Designing a minibinder against a DeoR-like sensor domain

The starting design is a 65-residue minibinder with a short strand followed by helices, and it has no reliably placed pose on its target. That target is a DeoR-like transcriptional repressor C-terminal sensor domain-containing protein from Actinomycetes, possibly just one domain of it. Every structure and binding verdict here is a prediction from a modeled interface, not a measurement.

Target sequence: MAAAALDLLPGAEGSIVLDGGTTTAALAELLPAERRLLAVTSSVPIAARLSAAPGVTLHVLGGRVRGVTQCAVGETTVRALSELRVDVAFLGANGISPTHGFTTPDDAEASVKRAMVRAGQRVVVLADSSKLDREHLVRFAAPEDVDVLVTDAEADPGVVAELEKAGIDVVLA

Starting design: QEYFEFDDEGMQIVVMLLKYLQEGNLDAFEEYWEKNKGYIDENFSDEAKQFLLDMLDAARARAAQ

Structure prediction before any mutation:
């Protein structure tokens, strides 16, 4: 999934938001130095990785860091994101329903993800097929808010067809 | 569960400390902590400091095996 997301990076000197999670962390490891991207993240582990990445300009969002996820949440984080506009926002999701949208179990994380969606001129979700046809407590994006879903080849073709009908470009990797 | 509040400068310190942990460079972690001790002592909660030091201790225990 991360390698397929490389094709979705903006051009030279472009800007991205990286949500926390293993798939977005894998993408962070692959960022091409010559692209000279500005990368914005709330994830301490991703920020630590990118601090040594050649060519990447890193913007770390402060706030209340959750010990479990090691990602910043809260009003300060959301406010900082609300003042940003980036070329592409890359997010994870815990549940994806073609009719309801993109969900996560925690309200504080959902508020940050919602702000990331608004900050992105293009919104890309990275999620394996086990997340499809699932709903968690808090929605952070409706189907129309997401441009691309990158998932794996085990995705149910029926669910993929429904997502595409909702206007989402589904990339099977 | 647990939350730790960091401003922008504090977050930069945390990011560097985690970088050293990711690299296995535990001496650099301790040197960087000592260099920034004034800021850490003034601006980090006791719980945040203990959380970071516990990560160092766990990493040192693994390295001694």
């Amino acid at each position: 999934m991360a390698a397929a997301a490389l094709d979705l990076l903006p051009g030279a000197e472009g800007s991205i938001v990286l949500d926390g999670g293993t798939t977005t962390a894998a993408l962070a490891e692959l960022l091409p130095a010559e692209r000279r991207l500005l990368a914005v993240t709330s994830s301490v582990p991703i920020a630590a990785r990118l601090s040594a990445a050649p060519g990447v300009t890193l913007h770390v969002l402060g706030g209340r860091v959750r010990g479990v996820t090691q990602c910043a949440v809260g009003e300060t984080t959301v406010r900082a994101l609300s003042e940003l506009r980036v070329d592409v926002a890359f997010l994870g999701a815990n549940g994806i329903s073609p009719t309801h949208g993109f969900t996560t179990p925690d309200d504080a994380e959902a508020s940050v993800k919602r702000a990331m969606v608004r900050a992105g001129q293009r919104v890309v979700v990275l999620a394996d097929s086990s997340k499809l046809d699932r709903e968690h407590l808090v929605r952070f994006a409706a189907p129309e808010d997401v441009d691309v879903l990158v998932t794996d080849a085990e995705a149910d073709p029926g669910v993929v067809a429904e997502l595409e009908k909702a206007g989402i470009d589904v990339v099977l990797a | 569960q647990e939350y730790f509040e960091f401003d922008d400068e504090g977050m930069q310190i945390v990011v560097m400390l985690l970088k050293y942990l990711q690299e296995g460079n535990l001496d650099a972690f301790e040197e960087y902590w000592e260099k920034n001790k004034g800021y850490i002592d003034e601006n980090f909660s006791d719980e945040a400091k203990q959380f970071l030091l516990d990560m160092l201790d766990a990493a040192r225990a693994r390295a001694a095996q």

Each variant is made from, and compared with, the best design so far, called the parent sequence. Replacements are always in the binder.

Q: Is predicted binding gained or reduced with K19E?

A: Reduced. The replacement reverses a charge on the first helix, but neither design has a dependable pose, so no contact explains the loss. Lys19 stays.

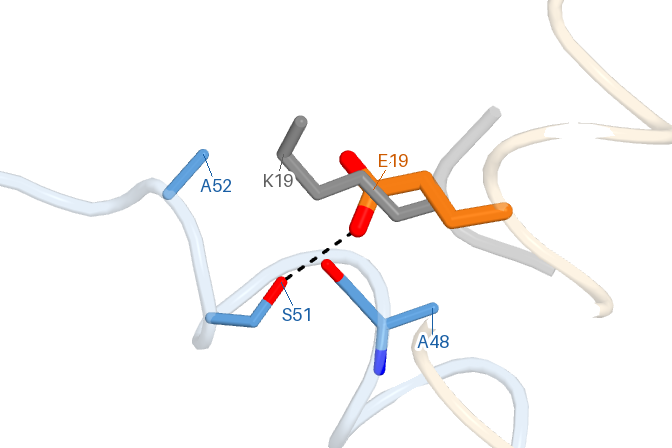
K19E is shown near target Ala48, Ser51 and Ala52, with the old side chain gray, the new one orange and target residues blue. These views use one predicted model apiece and draw its polar contacts as dashes; the description keeps to bonds found in a majority of the models.

Q: Judge the F6L variant: does modeled binding drop?

A: Yes, it drops. The strand trades an aromatic ring for a smaller aliphatic group. With the pose still uncertain, the cause is unknown, and Phe6 is kept.

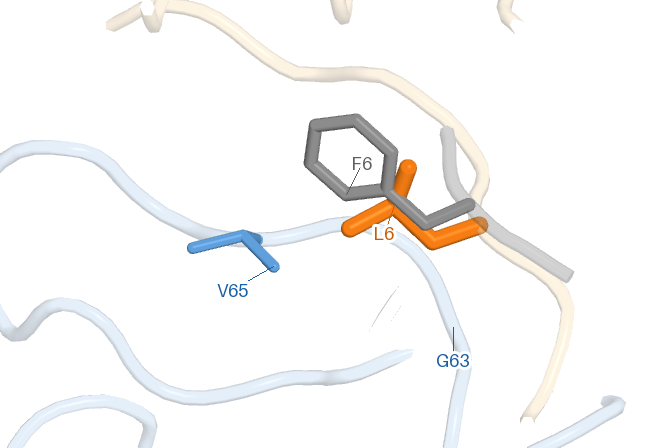
F6L is shown with target Gly63 and Val65.

Q: How does predicted affinity change with F4T+E5R?

A: It falls. The strand loses a ring and reverses a charge at once, and no reliable pose separates the effects. Both replacements are dropped.

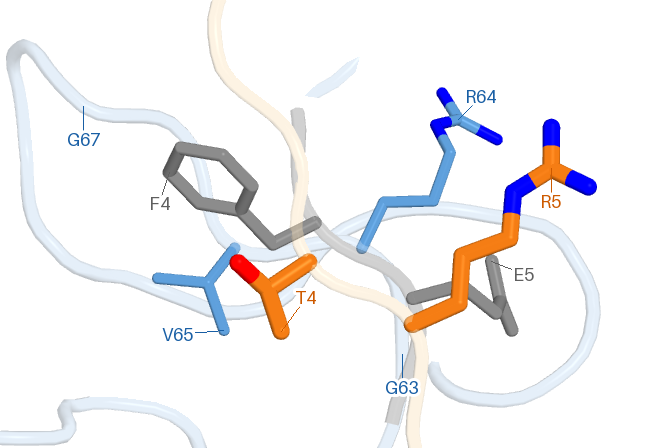
F4T+E5R appears beside target Gly63, Arg64, Val65 and Gly67.

Q: Is F4W predicted to bind better, worse or the same as the parent sequence?

A: Worse. A larger ring on the strand leaves the binder's placement unresolved, with no contacts to interpret. Phe4 stays.

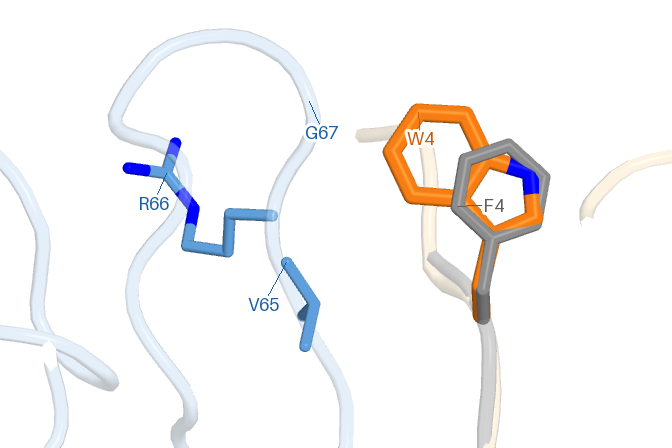
F4W is shown with target Val65, Arg66 and Gly67.

Q: Does M55P leave predicted binding intact?

A: Yes, essentially untouched. Proline usually disrupts helices, and a tie between two uncertain poses is little evidence that the third helix tolerates it. The parent sequence keeps Met55.

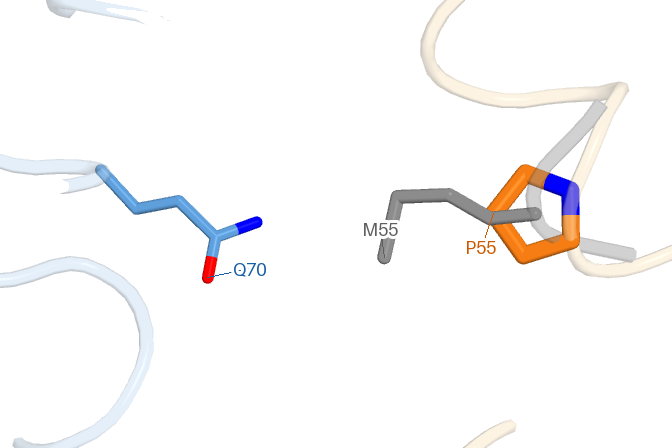
M55P appears near target Gln70.

Q: Is computed binding gained or reduced with D8Q?

A: Gained, by a wide margin. The binder now takes a well-defined pose, with Gln8 of its first helix resting against target His59. Glutamine is longer than aspartate and uncharged, so it may reach the target without the cost of partly burying a carboxylate. This variant becomes the parent sequence.

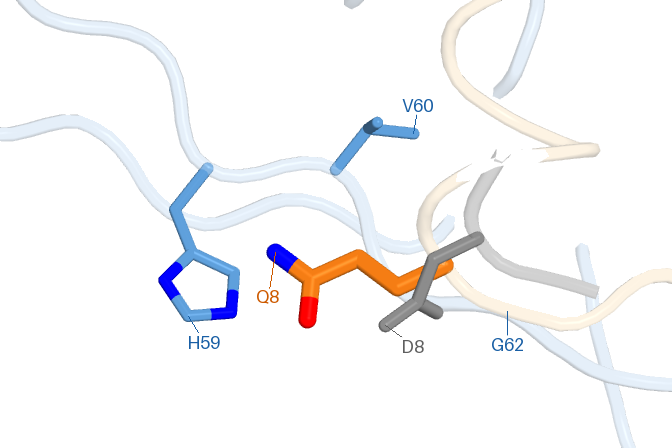
D8Q is shown with target His59, Val60 and Gly62.

Q: Judge the Y3E variant: does predicted binding drop?

A: No, it climbs. On the binder's strand, Tyr3 lies against target Arg64, Val65 and Arg66. Glu3 gives up the valine but still touches both arginines and forms salt bridges with them. Matching this positive patch probably accounts for the gain, and Y3E is carried forward.

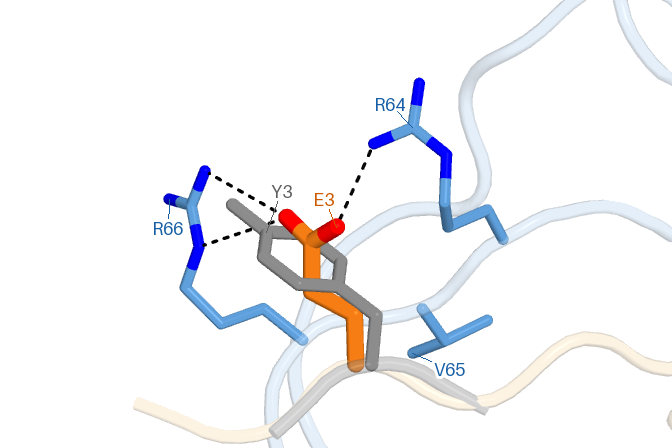
Y3E appears beside target Arg64, Val65 and Arg66.

Q: What happens to predicted affinity with F4Y?

A: It falls sharply. Tyr4 keeps the strand's backbone hydrogen bond to target Val65 but loses Phe4's contact with target Val68. Binder Phe6 and Phe51 also leave Val68, and Phe51 leaves target Gly67. New contacts from binder Gln1 to Val68 and Gln8 to the target's Val60 backbone do not compensate. The added hydroxyl may unsettle a nonpolar cluster, and Phe4 stays.

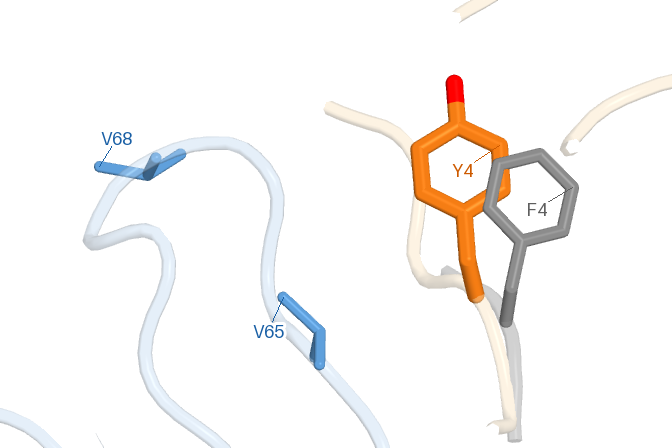
F4Y is shown with target Val65 and Val68.

Q: Is M11Q+L52K expected to bind better, worse or the same as the parent sequence?

A: Far worse, and the pose becomes uncertain again. Met11, on the first helix, nestles among target Val44, Val60, Gly62 and Val65, while Leu52, on the third, only grazes target Val68. Putting polar glutamine against that hydrophobic patch is a likely cause, though lysine could also disturb the binder's fold. Neither is tested alone, and neither is kept.

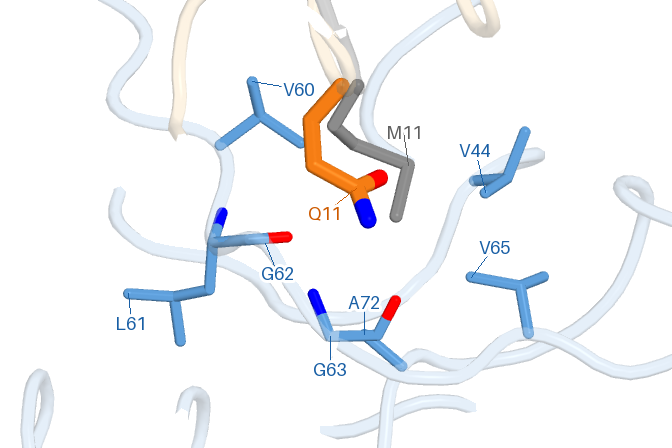
M11Q is laid onto the parent sequence's pose, among target residues including Val44, Val60, Gly62 and Val65.

Q: Does E2I leave modeled binding intact?

A: No, it impairs it severely. Glu2, in the loop before the binder's strand, makes a backbone hydrogen bond with target Gly67, whereas the variant has no trustworthy pose. Isoleucine could make the same bond, so that contact does not explain the loss. Glu2 stays.

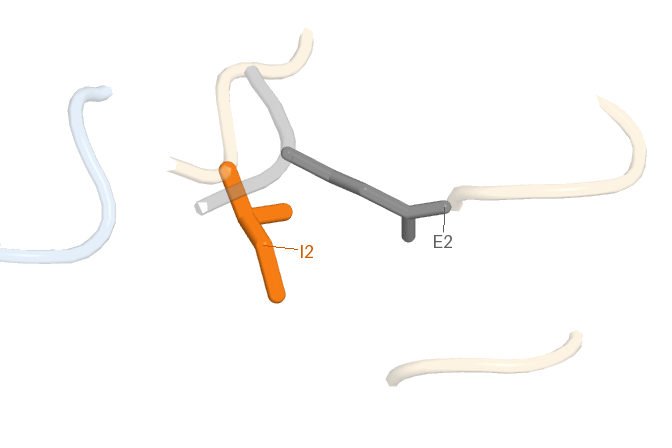
E2I is shown with no target residue close enough to draw.

Q: Is predicted binding gained or reduced with E2P+F4Y?

A: Greatly reduced. Pro2 and Tyr4 retain the backbone hydrogen bonds to target Gly67 and Val65, but position 4 again loses target Val68. F4Y is very costly alone, so proline's share cannot be judged. The parent sequence is unchanged.

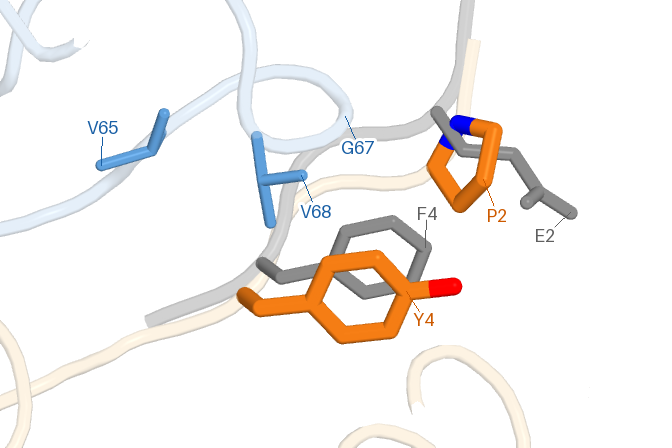
E2P+F4Y appears with target Val65, Gly67 and Val68.

Q: Judge the F6V variant: does computed binding drop?

A: Yes, it drops. Val6 preserves the strand's backbone hydrogen bond with target Gly63 but no longer reaches target Val68. Binder Phe4 and Phe51 lose Val68 too, with Phe4 shifting onto target Val65. Since leucine also fares worse here, the ring's bulk probably supports the local packing. Phe6 stays.

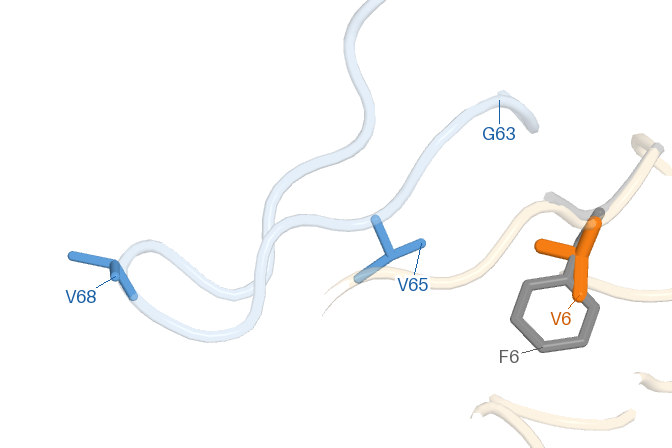
F6V is shown with target Gly63, Val65 and Val68.

Q: How does predicted affinity change with E42K+F51W?

A: It rises. On the third helix, Phe51 touches target Gly67 and Val68, while Trp51 lies against Val65 and Gly67 and hydrogen bonds to the Gly67 backbone, which a phenyl ring cannot do. Binder Val14, Val15 and Leu18 gain contacts with target Val44, Val60 and Pro45, respectively. Binder Glu5 leaves target Arg64, and Phe4 and Phe6 leave Val68, so touching Val68 is evidently not essential.

Position 42, on the second helix, has no lasting target contact in either form. Tryptophan is thus the likelier contributor, but no variant isolates it. Both replacements are carried forward.

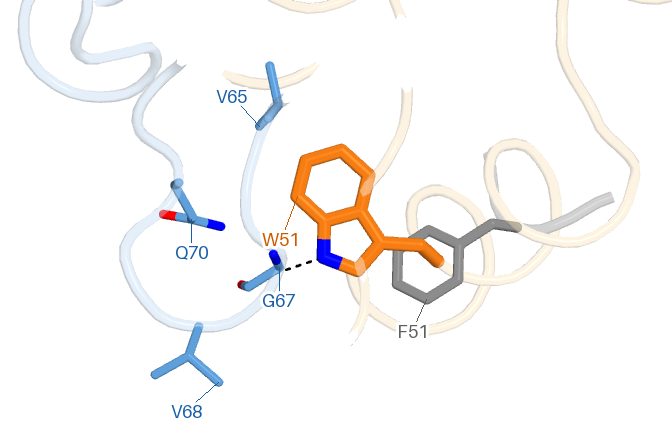
F51W appears among target Val65, Gly67, Val68 and Gln70.

Q: Is K19M predicted to bind better, worse or the same as the parent sequence?

A: Worse. Met19 keeps lysine's contacts with target Ala48 and Ala52 and adds Ser51. However, binder Val14 and Leu18 lose target Val44 and Pro45, and Trp51 loses its hydrogen bond. The local gain may come at the cost of how the whole helix sits. Lys19 stays.

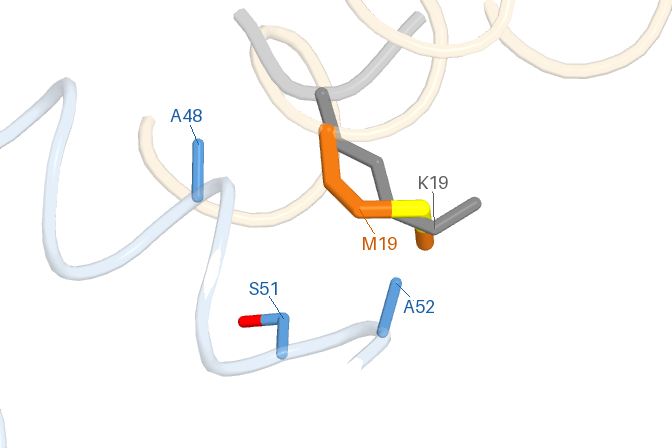
K19M is shown with target Ala48, Ser51 and Ala52.

Q: Does E2F leave predicted binding intact?

A: No, it impairs it badly. The backbone bond to target Gly67 survives and binder Glu5 regains target Arg64, but binder Val14 and Lys19 lose target Val44 and Ala48. As with isoleucine, a hydrophobic side chain may be ill suited to a loop position with no target surface to cover it. Glu2 is kept.

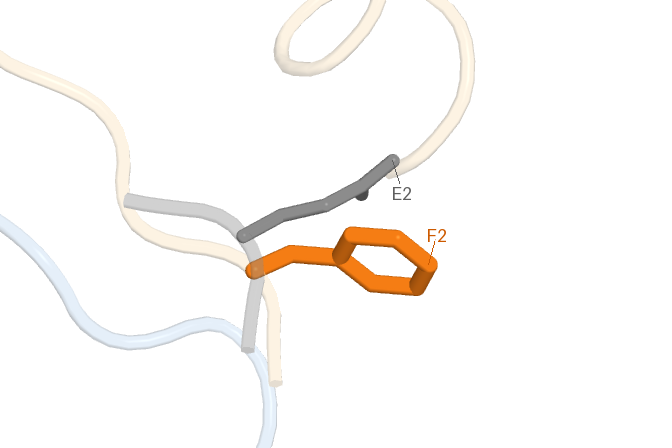
E2F is shown without target residues, as none lies near enough.

Q: Is modeled binding gained or reduced with E2R?

A: Reduced. Arg2 keeps the backbone bond to target Gly67, and binder Glu5 picks up target Arg64. Binder Trp51 trades target Val65 and its hydrogen bond to Gly67 for a contact with Gln70, and binder Val14 loses target Val44. Glutamate may better suit the arginine-bearing target strand, but charge cannot be the whole story, because the hydrophobic replacements cost more. Glu2 stays.

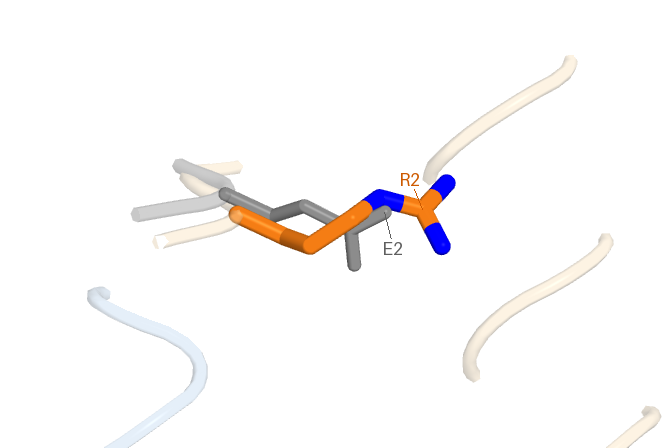
E2R appears with no target residue in drawing range.

Q: Judge the M16I+K19M variant: does predicted binding drop?

A: Yes, it drops. On the first helix, position 16 only brushes target Ser51 as either residue, and Met19 again adds Ser51. Binder Glu5 gains target Arg64, but Val14, Val15 and Leu18 lose target Val44, Ala48 and Pro45, respectively. This resembles K19M alone, with no sign of rescue by isoleucine, and neither replacement is kept.

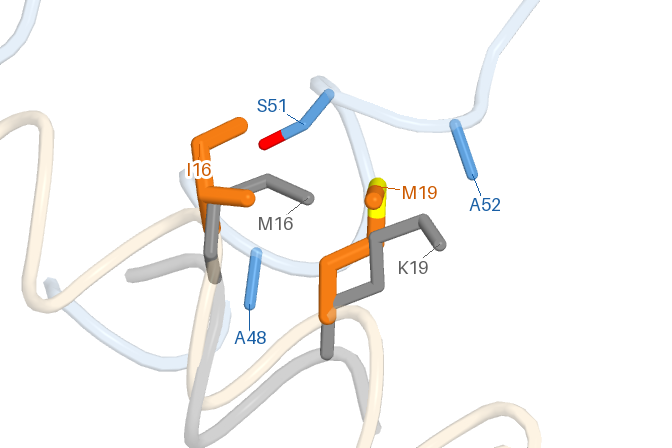
M16I+K19M is shown with target Ala48, Ser51 and Ala52.

Q: What happens to predicted affinity with L18V?

A: It rises. Leu18, on the first helix, touches target Val44 and Pro45, whereas Val18 touches Val44 and Ala48. Binder Trp51 also gains target Gln70. The shorter side chain may let the binder and target helices fit together more closely, and L18V is kept.

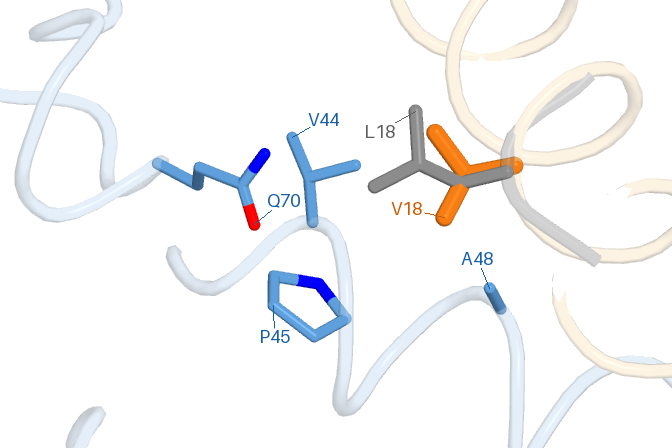
L18V appears with target Val44, Pro45, Ala48 and Gln70.

The best design overall carries Y3E+D8Q+L18V+E42K+F51W. It has a confidently modeled interface and is predicted to bind far better than the starting design.

Final design: QEEFEFDQEGMQIVVMLVKYLQEGNLDAFEEYWEKNKGYIDKNFSDEAKQWLLDMLDAARARAAQ

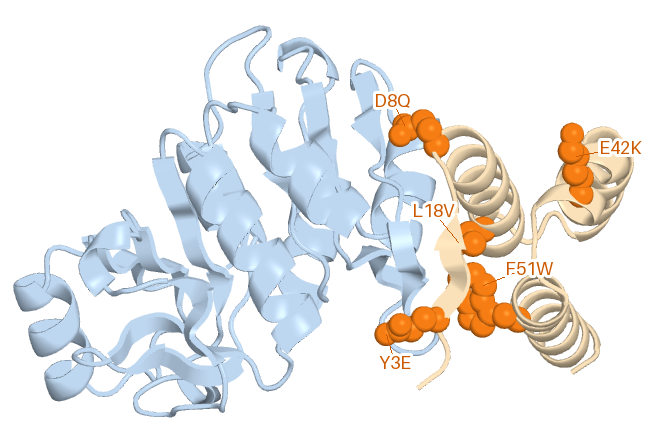
The final complex shows the target in pale blue and the binder in pale orange, with side chains that differ from the start as orange spheres.

The predictions favor a binder that pairs a strand with the target and lays a helix alongside. The backbones of binder Glu2, Phe4 and Phe6 hydrogen bond to target Gly67, Val65 and Gly63, and those side chains are preferred even though the bonds do not use them. Binder position 3 does best with an acid that bridges target Arg64 and Arg66.

On the binder's first helix, the favored pattern is neutral Gln8 at the target's Val60 backbone, hydrophobic Met11 in the valine-rich patch, and compact valines at 14, 15 and 18 against the surface around target Val44 and Ala48. Binder Lys19 lies on target Ala48 and Ala52, and Gln22, though never varied, hydrogen bonds to the backbone of target Pro45 and Arg49. From the third helix, the large ring of Trp51, introduced together with Lys42, covers target Val65, Gly67 and Gln70.

In the binder, the predictions disfavor hydrophobic residues or arginine at 2, tyrosine or tryptophan at 4, smaller aliphatic side chains at 6, aspartate at 8, glutamate or methionine at 19, and probably a polar residue at 11.